Scientist: What surface of the target, a DUF4325 domain-containing protein, does this minibinder cover?

Colleague: A patch of helices and loops, where polar groups lie beside aromatic and aliphatic side chains. Every structure and binding verdict here comes from computed models of that interface, not from measurement.

Scientist: The target sequence is MTKIELYNYTGDFAENKDIAKDLRINCIEPNIVNDSVQLDFNNITSATQSFIHALISNVIRINGVDVLDRLYFKNCNDQIKTIINIVVDYVQDGIFIDPEDM

The 76-residue binder starts as SPEEEAEEILFDLGAELLAIKNSPDWEAKAQDLLERFAPKLVEHGLEGMVERLVEAAVEADSFDEFRERFREVLAQ

A model of the two together, with the target as the first chain:
Amino acid sequence: MTKIELYNYTGDFAENKDIAKDLRINCIEPNIVNDSVQLDFNNITSATQSFIHALISNVIRINGVDVLDRLYFKNCNDQIKTIINIVVDYVQDGIFIDPEDM
Amino acid sequence: SPEEEAEEILFDLGAELLAIKNSPDWEAKAQDLLERFAPKLVEHGLEGMVERLVEAAVEADSFDEFRERFREVLAQ
């Protein structure tokens, strides 16, 4: 299991989608095919839709929805849970709001 | 494009407002959120859209409804 402490990369406001893309490519994608990844939101007070989208959406598209059994979201507050659920629902429904992904 | 970046900033803000609007401490959370977004809002000249964006998030009963209202905010 690969464990990622997001606060170390973002501080308490997770909004920078370039940081999210770097974490996805360098830390999530290499470790999710045959293993699990934990995203630790400890000390994160707010995360934007564009950050969460850049972090996980392509992981789910490429690996299929079953990847969610190997992707763990730890220590999320209610705001972060809501945003994650929105992003996951969009990927499963094929709905894309971010112009960069279209 | 500058237009796509402005839309993303507003959409991120609106989605966050939607996520917190039913919280017991939503007023304090909304104030903190606006303060965090203020540099981007000022840089892109988006301050004038904030009132309508807040209204769109508060009035929406779902994320799908928020997306429809968001498109109307952008159409100004």

The first candidate combines p.Glu7Arg and p.Ala15Val in helix 1. What happens?

Colleague: Binder Glu7 has no steady contact, while Ala15 grazes target Gln49 and Ile83. Predicted binding is greatly improved. Val15 rests against Gln49, Arg7 brushes target Pro99, and binder Asp12 gains a hydrogen bond to Gln49, though binder Arg67 loses one to target Tyr90. Valine may fill the space better, but neither swap is tested alone. Both enter the parent sequence, the best design so far, on which candidates are built and judged.

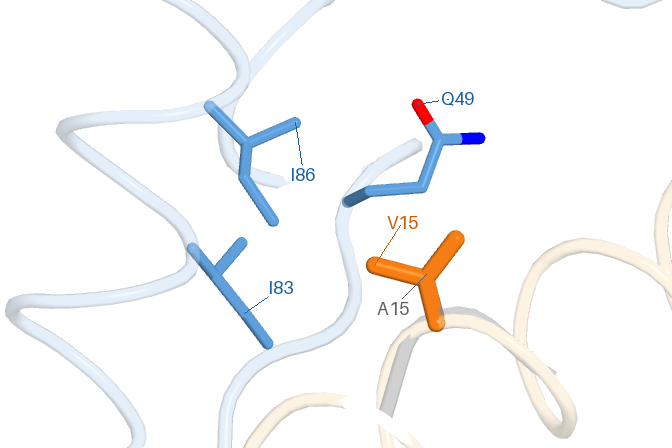
The p.Ala15Val swap, with the old side chain gray, the new one orange, and target Gln49, Ile83 and Ile86 blue. The close-ups each come from a single predicted structure, whose polar contacts are dashed; some don't hold up in repeat predictions, and the text doesn't count them.

Scientist: What about p.Glu16Met, in the same helix?

Colleague: Glu16 hydrogen-bonds to target Ser46, Gln79 and the Thr48 backbone. This is a far poorer predicted binder, with no reliable placement on the target. Methionine probably cannot replace the carboxylate as a hydrogen-bond acceptor.

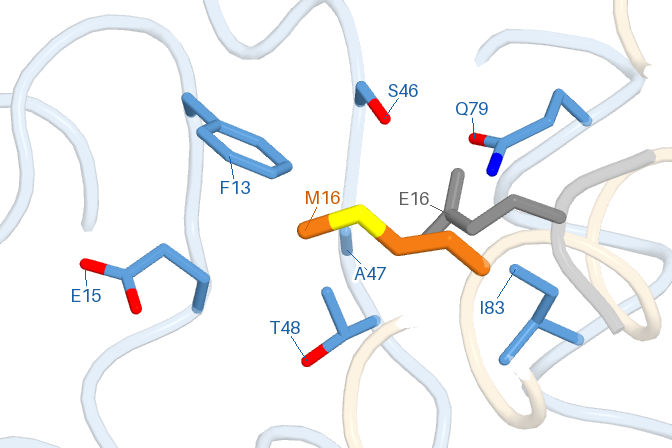
The p.Glu16Met swap, overlaid on the parent pose near target Ser46, Thr48 and Gln79.

Scientist: And p.Glu8Asn with p.Asp12Thr?

Colleague: In helix 1, Glu8 forms a salt bridge with target Lys17, and Asp12 hydrogen-bonds to target Gln49 and Ser50. The pair is expected to hurt badly. No convincing complex emerges, perhaps because both carboxylates are gone.

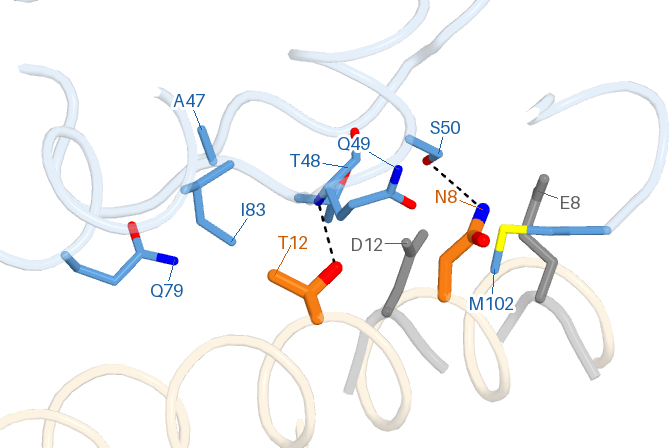
The p.Glu8Asn and p.Asp12Thr swaps near target Thr48, Gln49 and Ser50.

Scientist: How does p.Asp12Leu fare alone?

Colleague: Binder Asp12 also lies against target Thr48, and its hydrogen bonds include the Ser50 backbone. The swap is predicted to be strongly deleterious, leaving the binder's position uncertain. Leucine branches similarly but presumably leaves those polar partners unsatisfied.

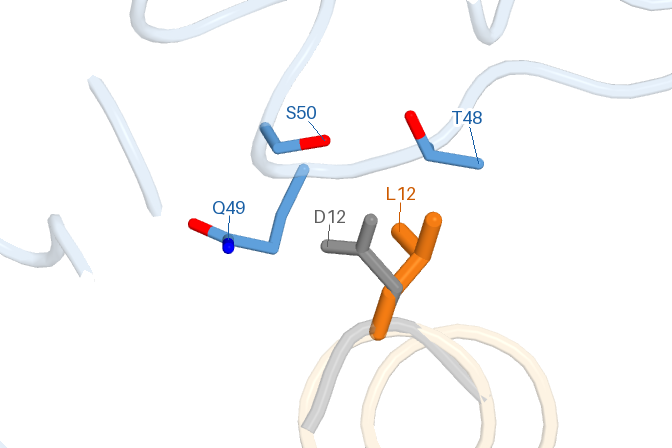
The p.Asp12Leu swap, overlaid on the parent pose beside target Thr48, Gln49 and Ser50.

Scientist: What does p.Val15Gln do?

Colleague: Val15 sits against target Gln49. Predicted binding is sharply reduced, and no dependable arrangement appears. Since alanine and valine both fit here, glutamine may be too long or too polar.

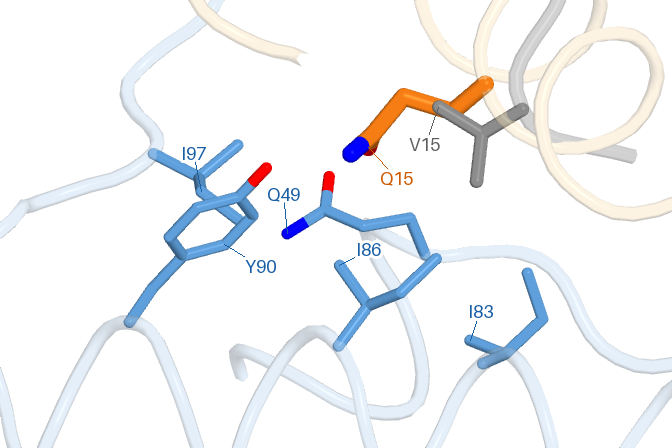
The p.Val15Gln swap near target Gln49, Ile83 and Ile86.

Scientist: In helix 2, what about p.Arg36Lys?

Colleague: Arg36 forms a salt bridge with the target's own Asp12, touches its Phe13 and hydrogen-bonds to its Thr45. The swap is predicted to be beneficial and joins the parent sequence. Lys36 keeps those interactions and adds target Ser46, while binder Arg71 reaches target Met102. The slimmer cation may settle more easily against these loops.

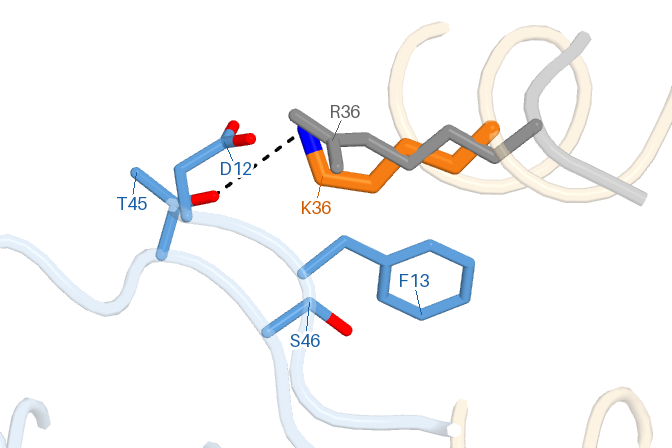
The p.Arg36Lys swap among target Asp12, Phe13, Thr45 and Ser46.

Scientist: And p.His44Tyr with p.Glu59Arg?

Colleague: Neither His44 in helix 2 nor Glu59 in helix 3 steadily touches the target. Predicted binding is essentially unchanged, so the parent sequence stays. The replacements also make no steady contact, which probably explains the tolerance, although hydrogen bonds to target Gln49 and Gln79 disappear elsewhere.

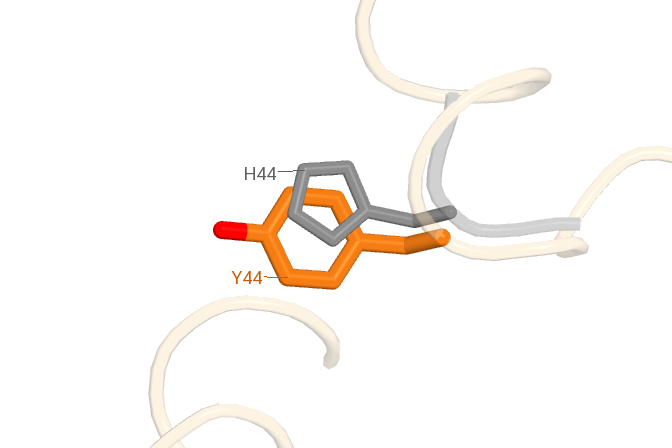
The p.His44Tyr swap, with no target residue near enough to draw.

Scientist: What comes of p.Phe37Met plus p.Met49Lys?

Colleague: Phe37 in helix 2 leans on target Phe13, while binder Met49 in helix 3 has no steady partner. This candidate is a much poorer predicted binder. Met37 only skims Phe13, and Lys49 stays unengaged. Lost aromatic packing may contribute.

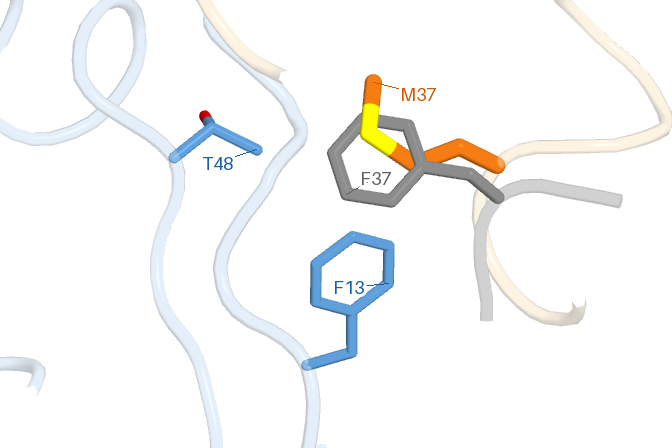
The p.Phe37Met swap beside target Phe13 and Thr48.

Scientist: And p.Phe37Met by itself?

Colleague: The same ring against target Phe13 is replaced. That is expected to hurt, though less than the pair. Met37 just grazes target Phe13 and Thr48, suggesting that a flexible chain substitutes poorly for the ring, and that p.Met49Lys adds its own cost in the pair.

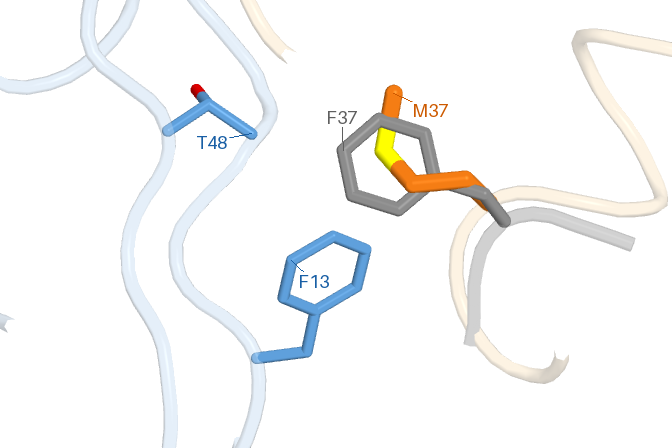
The lone p.Phe37Met swap near target Phe13 and Thr48.

Scientist: In helix 4, how does p.Phe63Asp fare?

Colleague: Phe63 nestles against target Ile86, Tyr90 and Ile97. Predicted binding is greatly reduced. Asp63 hydrogen-bonds to Tyr90 but gives up the packing, probably a bad trade on such a hydrophobic patch.

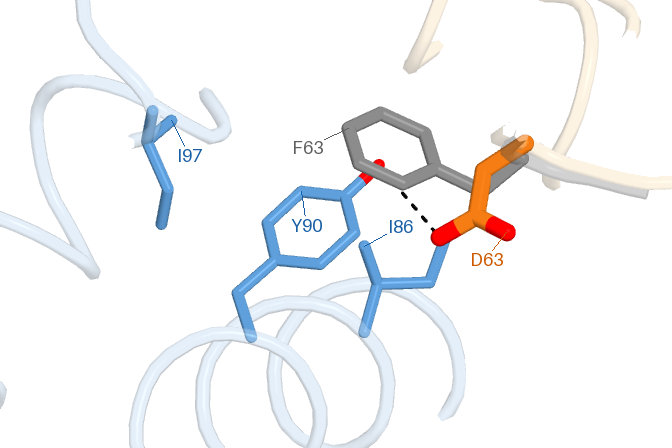
The p.Phe63Asp swap facing target Ile86, Tyr90 and Ile97.

Scientist: What about p.Glu4Ala with p.Glu51Pro?

Colleague: Glu4 in helix 1 touches the like-charged target Glu100, and Glu51 in helix 3 has no steady contact. The pair is predicted to be neutral and is not kept. Ala4 still touches Glu100, while Pro51 finds no partner. The repulsion removed may simply be minor.

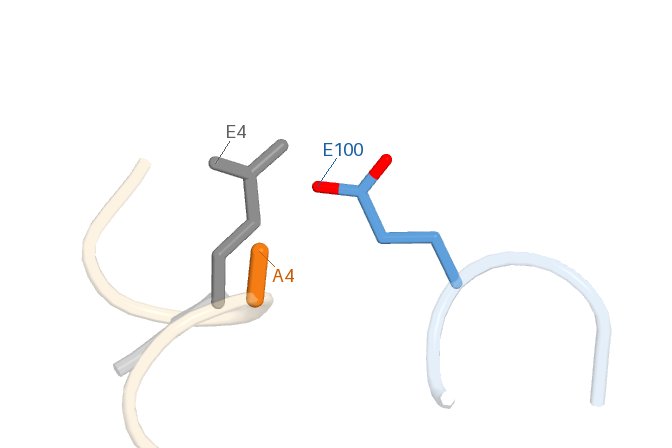
The p.Glu4Ala swap next to target Glu100.

Scientist: And p.Glu4Asn with p.Asp12Ala?

Colleague: Binder Glu4 neighbours target Glu100, and binder Asp12 bonds to target Gln49 and Ser50. Together the swaps are expected to hurt greatly. The binder shifts, Asn4 loses contact, Ala12 merely brushes Gln49, and the salt bridge to target Lys17 breaks. Every replacement of Asp12 fits the idea that its carboxylate positions helix 1.

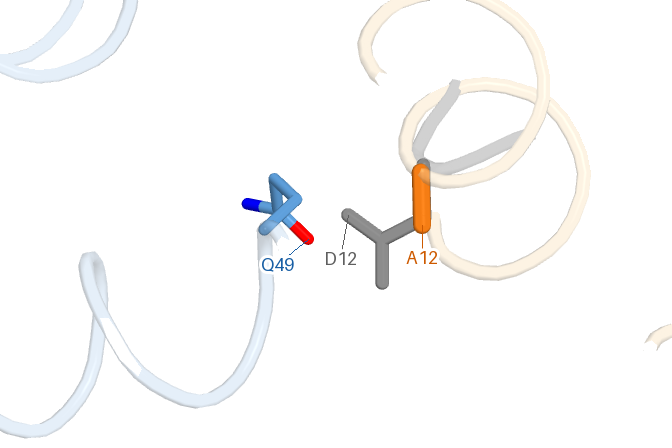
The p.Asp12Ala swap near target Gln49, with the parent binder overlaid on the candidate's pose.

Scientist: What follows from p.Phe37Trp and p.Arg71Tyr?

Colleague: Phe37 meets target Phe13, and Arg71 in helix 4 meets target Met102. The combination is predicted to be highly deleterious. The binder sits differently, with Trp37 lacking steady contact and Tyr71 grazing target Asn85. Tryptophan may be too bulky, but the effects cannot be separated.

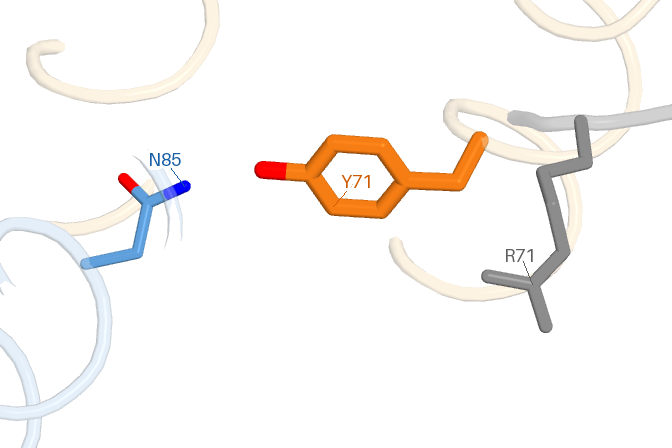
The p.Arg71Tyr swap near target Asn85, with the parent binder overlaid on the candidate's pose.

Scientist: How about p.Glu16Met with p.Phe63Leu?

Colleague: Glu16 now bonds to target Gln79 and the Thr48 backbone, while Phe63 covers target Ile86, Tyr90 and Ile97. The result is a far poorer predicted binder. Met16 lies along target Ser46, Ala47 and Thr48 without hydrogen bonds, and Leu63 retains only Tyr90. Both losses plausibly matter.

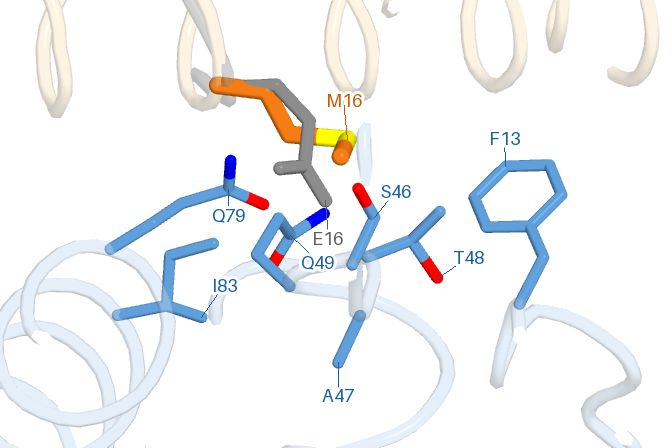
The p.Glu16Met swap among target Ser46, Ala47, Thr48 and Gln79.

Scientist: What does p.Phe11Asp do?

Colleague: From helix 1, Phe11 contacts target Gln49, Ile97, Pro99 and Met102. Predicted binding is severely reduced, with no trustworthy pose. A short, charged side chain probably suits this largely nonpolar site badly.

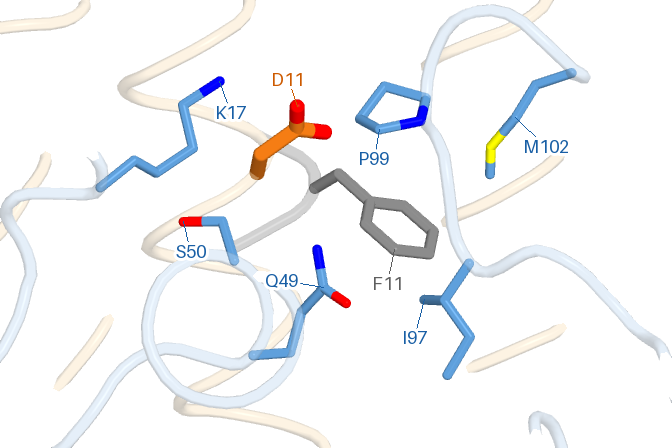
The p.Phe11Asp swap, overlaid on the parent pose near target Gln49, Ile97, Pro99 and Met102.

Scientist: And p.Ala19Met with p.Phe70Leu?

Colleague: Ala19 in helix 1 abuts target Thr82 and Ile83, and Phe70 in helix 4 touches target Met102. These swaps are expected to hurt considerably. Met19 adds target Gln79, but Leu70 loses contact, and binder Phe11 lets go of target Pro99 and Met102. Either extra bulk at 19 or the missing ring at 70 could loosen the fit.

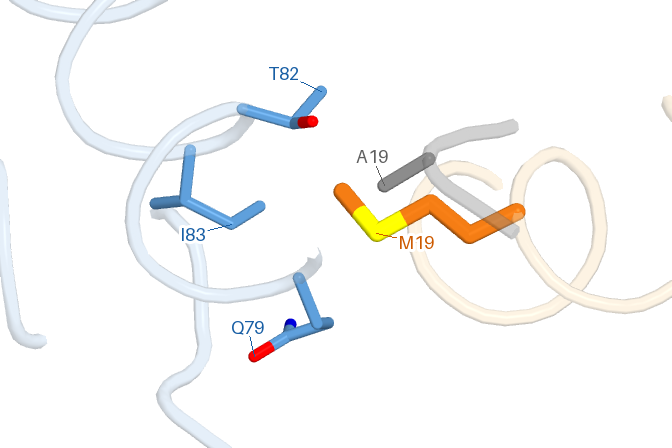
The p.Ala19Met swap beside target Gln79, Thr82 and Ile83.

Scientist: What about p.Leu33Phe with p.Arg67Met?

Colleague: Leu33 in helix 2 skims target Ser46 and Gln79, and Arg67 in helix 4 rests on target Met102. The pair is predicted to be strongly deleterious. No credible complex forms in the model, so contacts cannot explain why.

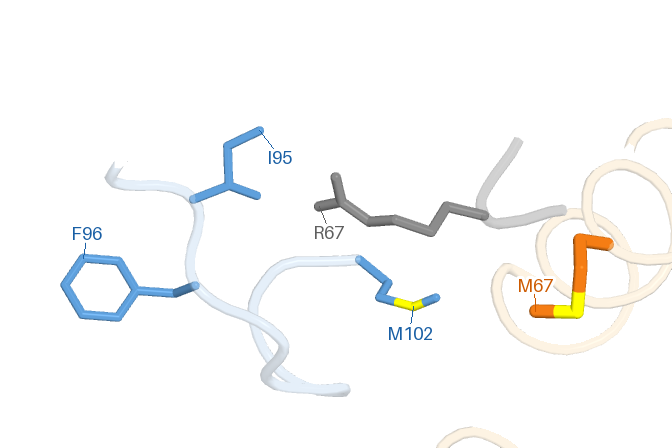
The p.Arg67Met swap, overlaid on the parent pose near target Ile95, Phe96 and Met102.

Scientist: Which design is best overall?

Colleague: The one carrying p.Glu7Arg, p.Ala15Val and p.Arg36Lys, a far better predicted binder than the start, with a confidently modelled interface. Its sequence is SPEEEAREILFDLGVELLAIKNSPDWEAKAQDLLEKFAPKLVEHGLEGMVERLVEAAVEADSFDEFRERFREVLAQ

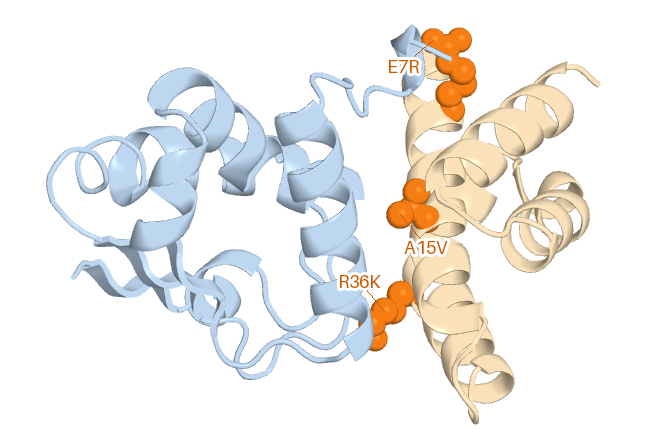
The whole final complex, with the target pale blue, the binder pale orange and the changed side chains as orange spheres.

Scientist: So what does this target want from a binder?

Colleague: The predictions favor carboxylates at binder positions 12 and 16, accepting hydrogen bonds from the target's Thr48 to Ser50 stretch and Gln79, with compact valine at 15 between them. Binder Glu8 pairs with target Lys17, and lysine is preferred to arginine at 36, facing target Asp12. Phenylalanines supply the packing: binder position 11 against target Ile97, Pro99 and Met102, 37 against Phe13, and 63 against Ile86 and Tyr90.

Binder positions 4, 44, 51 and 59 appear tolerant, on paired evidence only. The models argue against removing the central carboxylates, putting glutamine at 15, or trading those rings for charged or flexible side chains.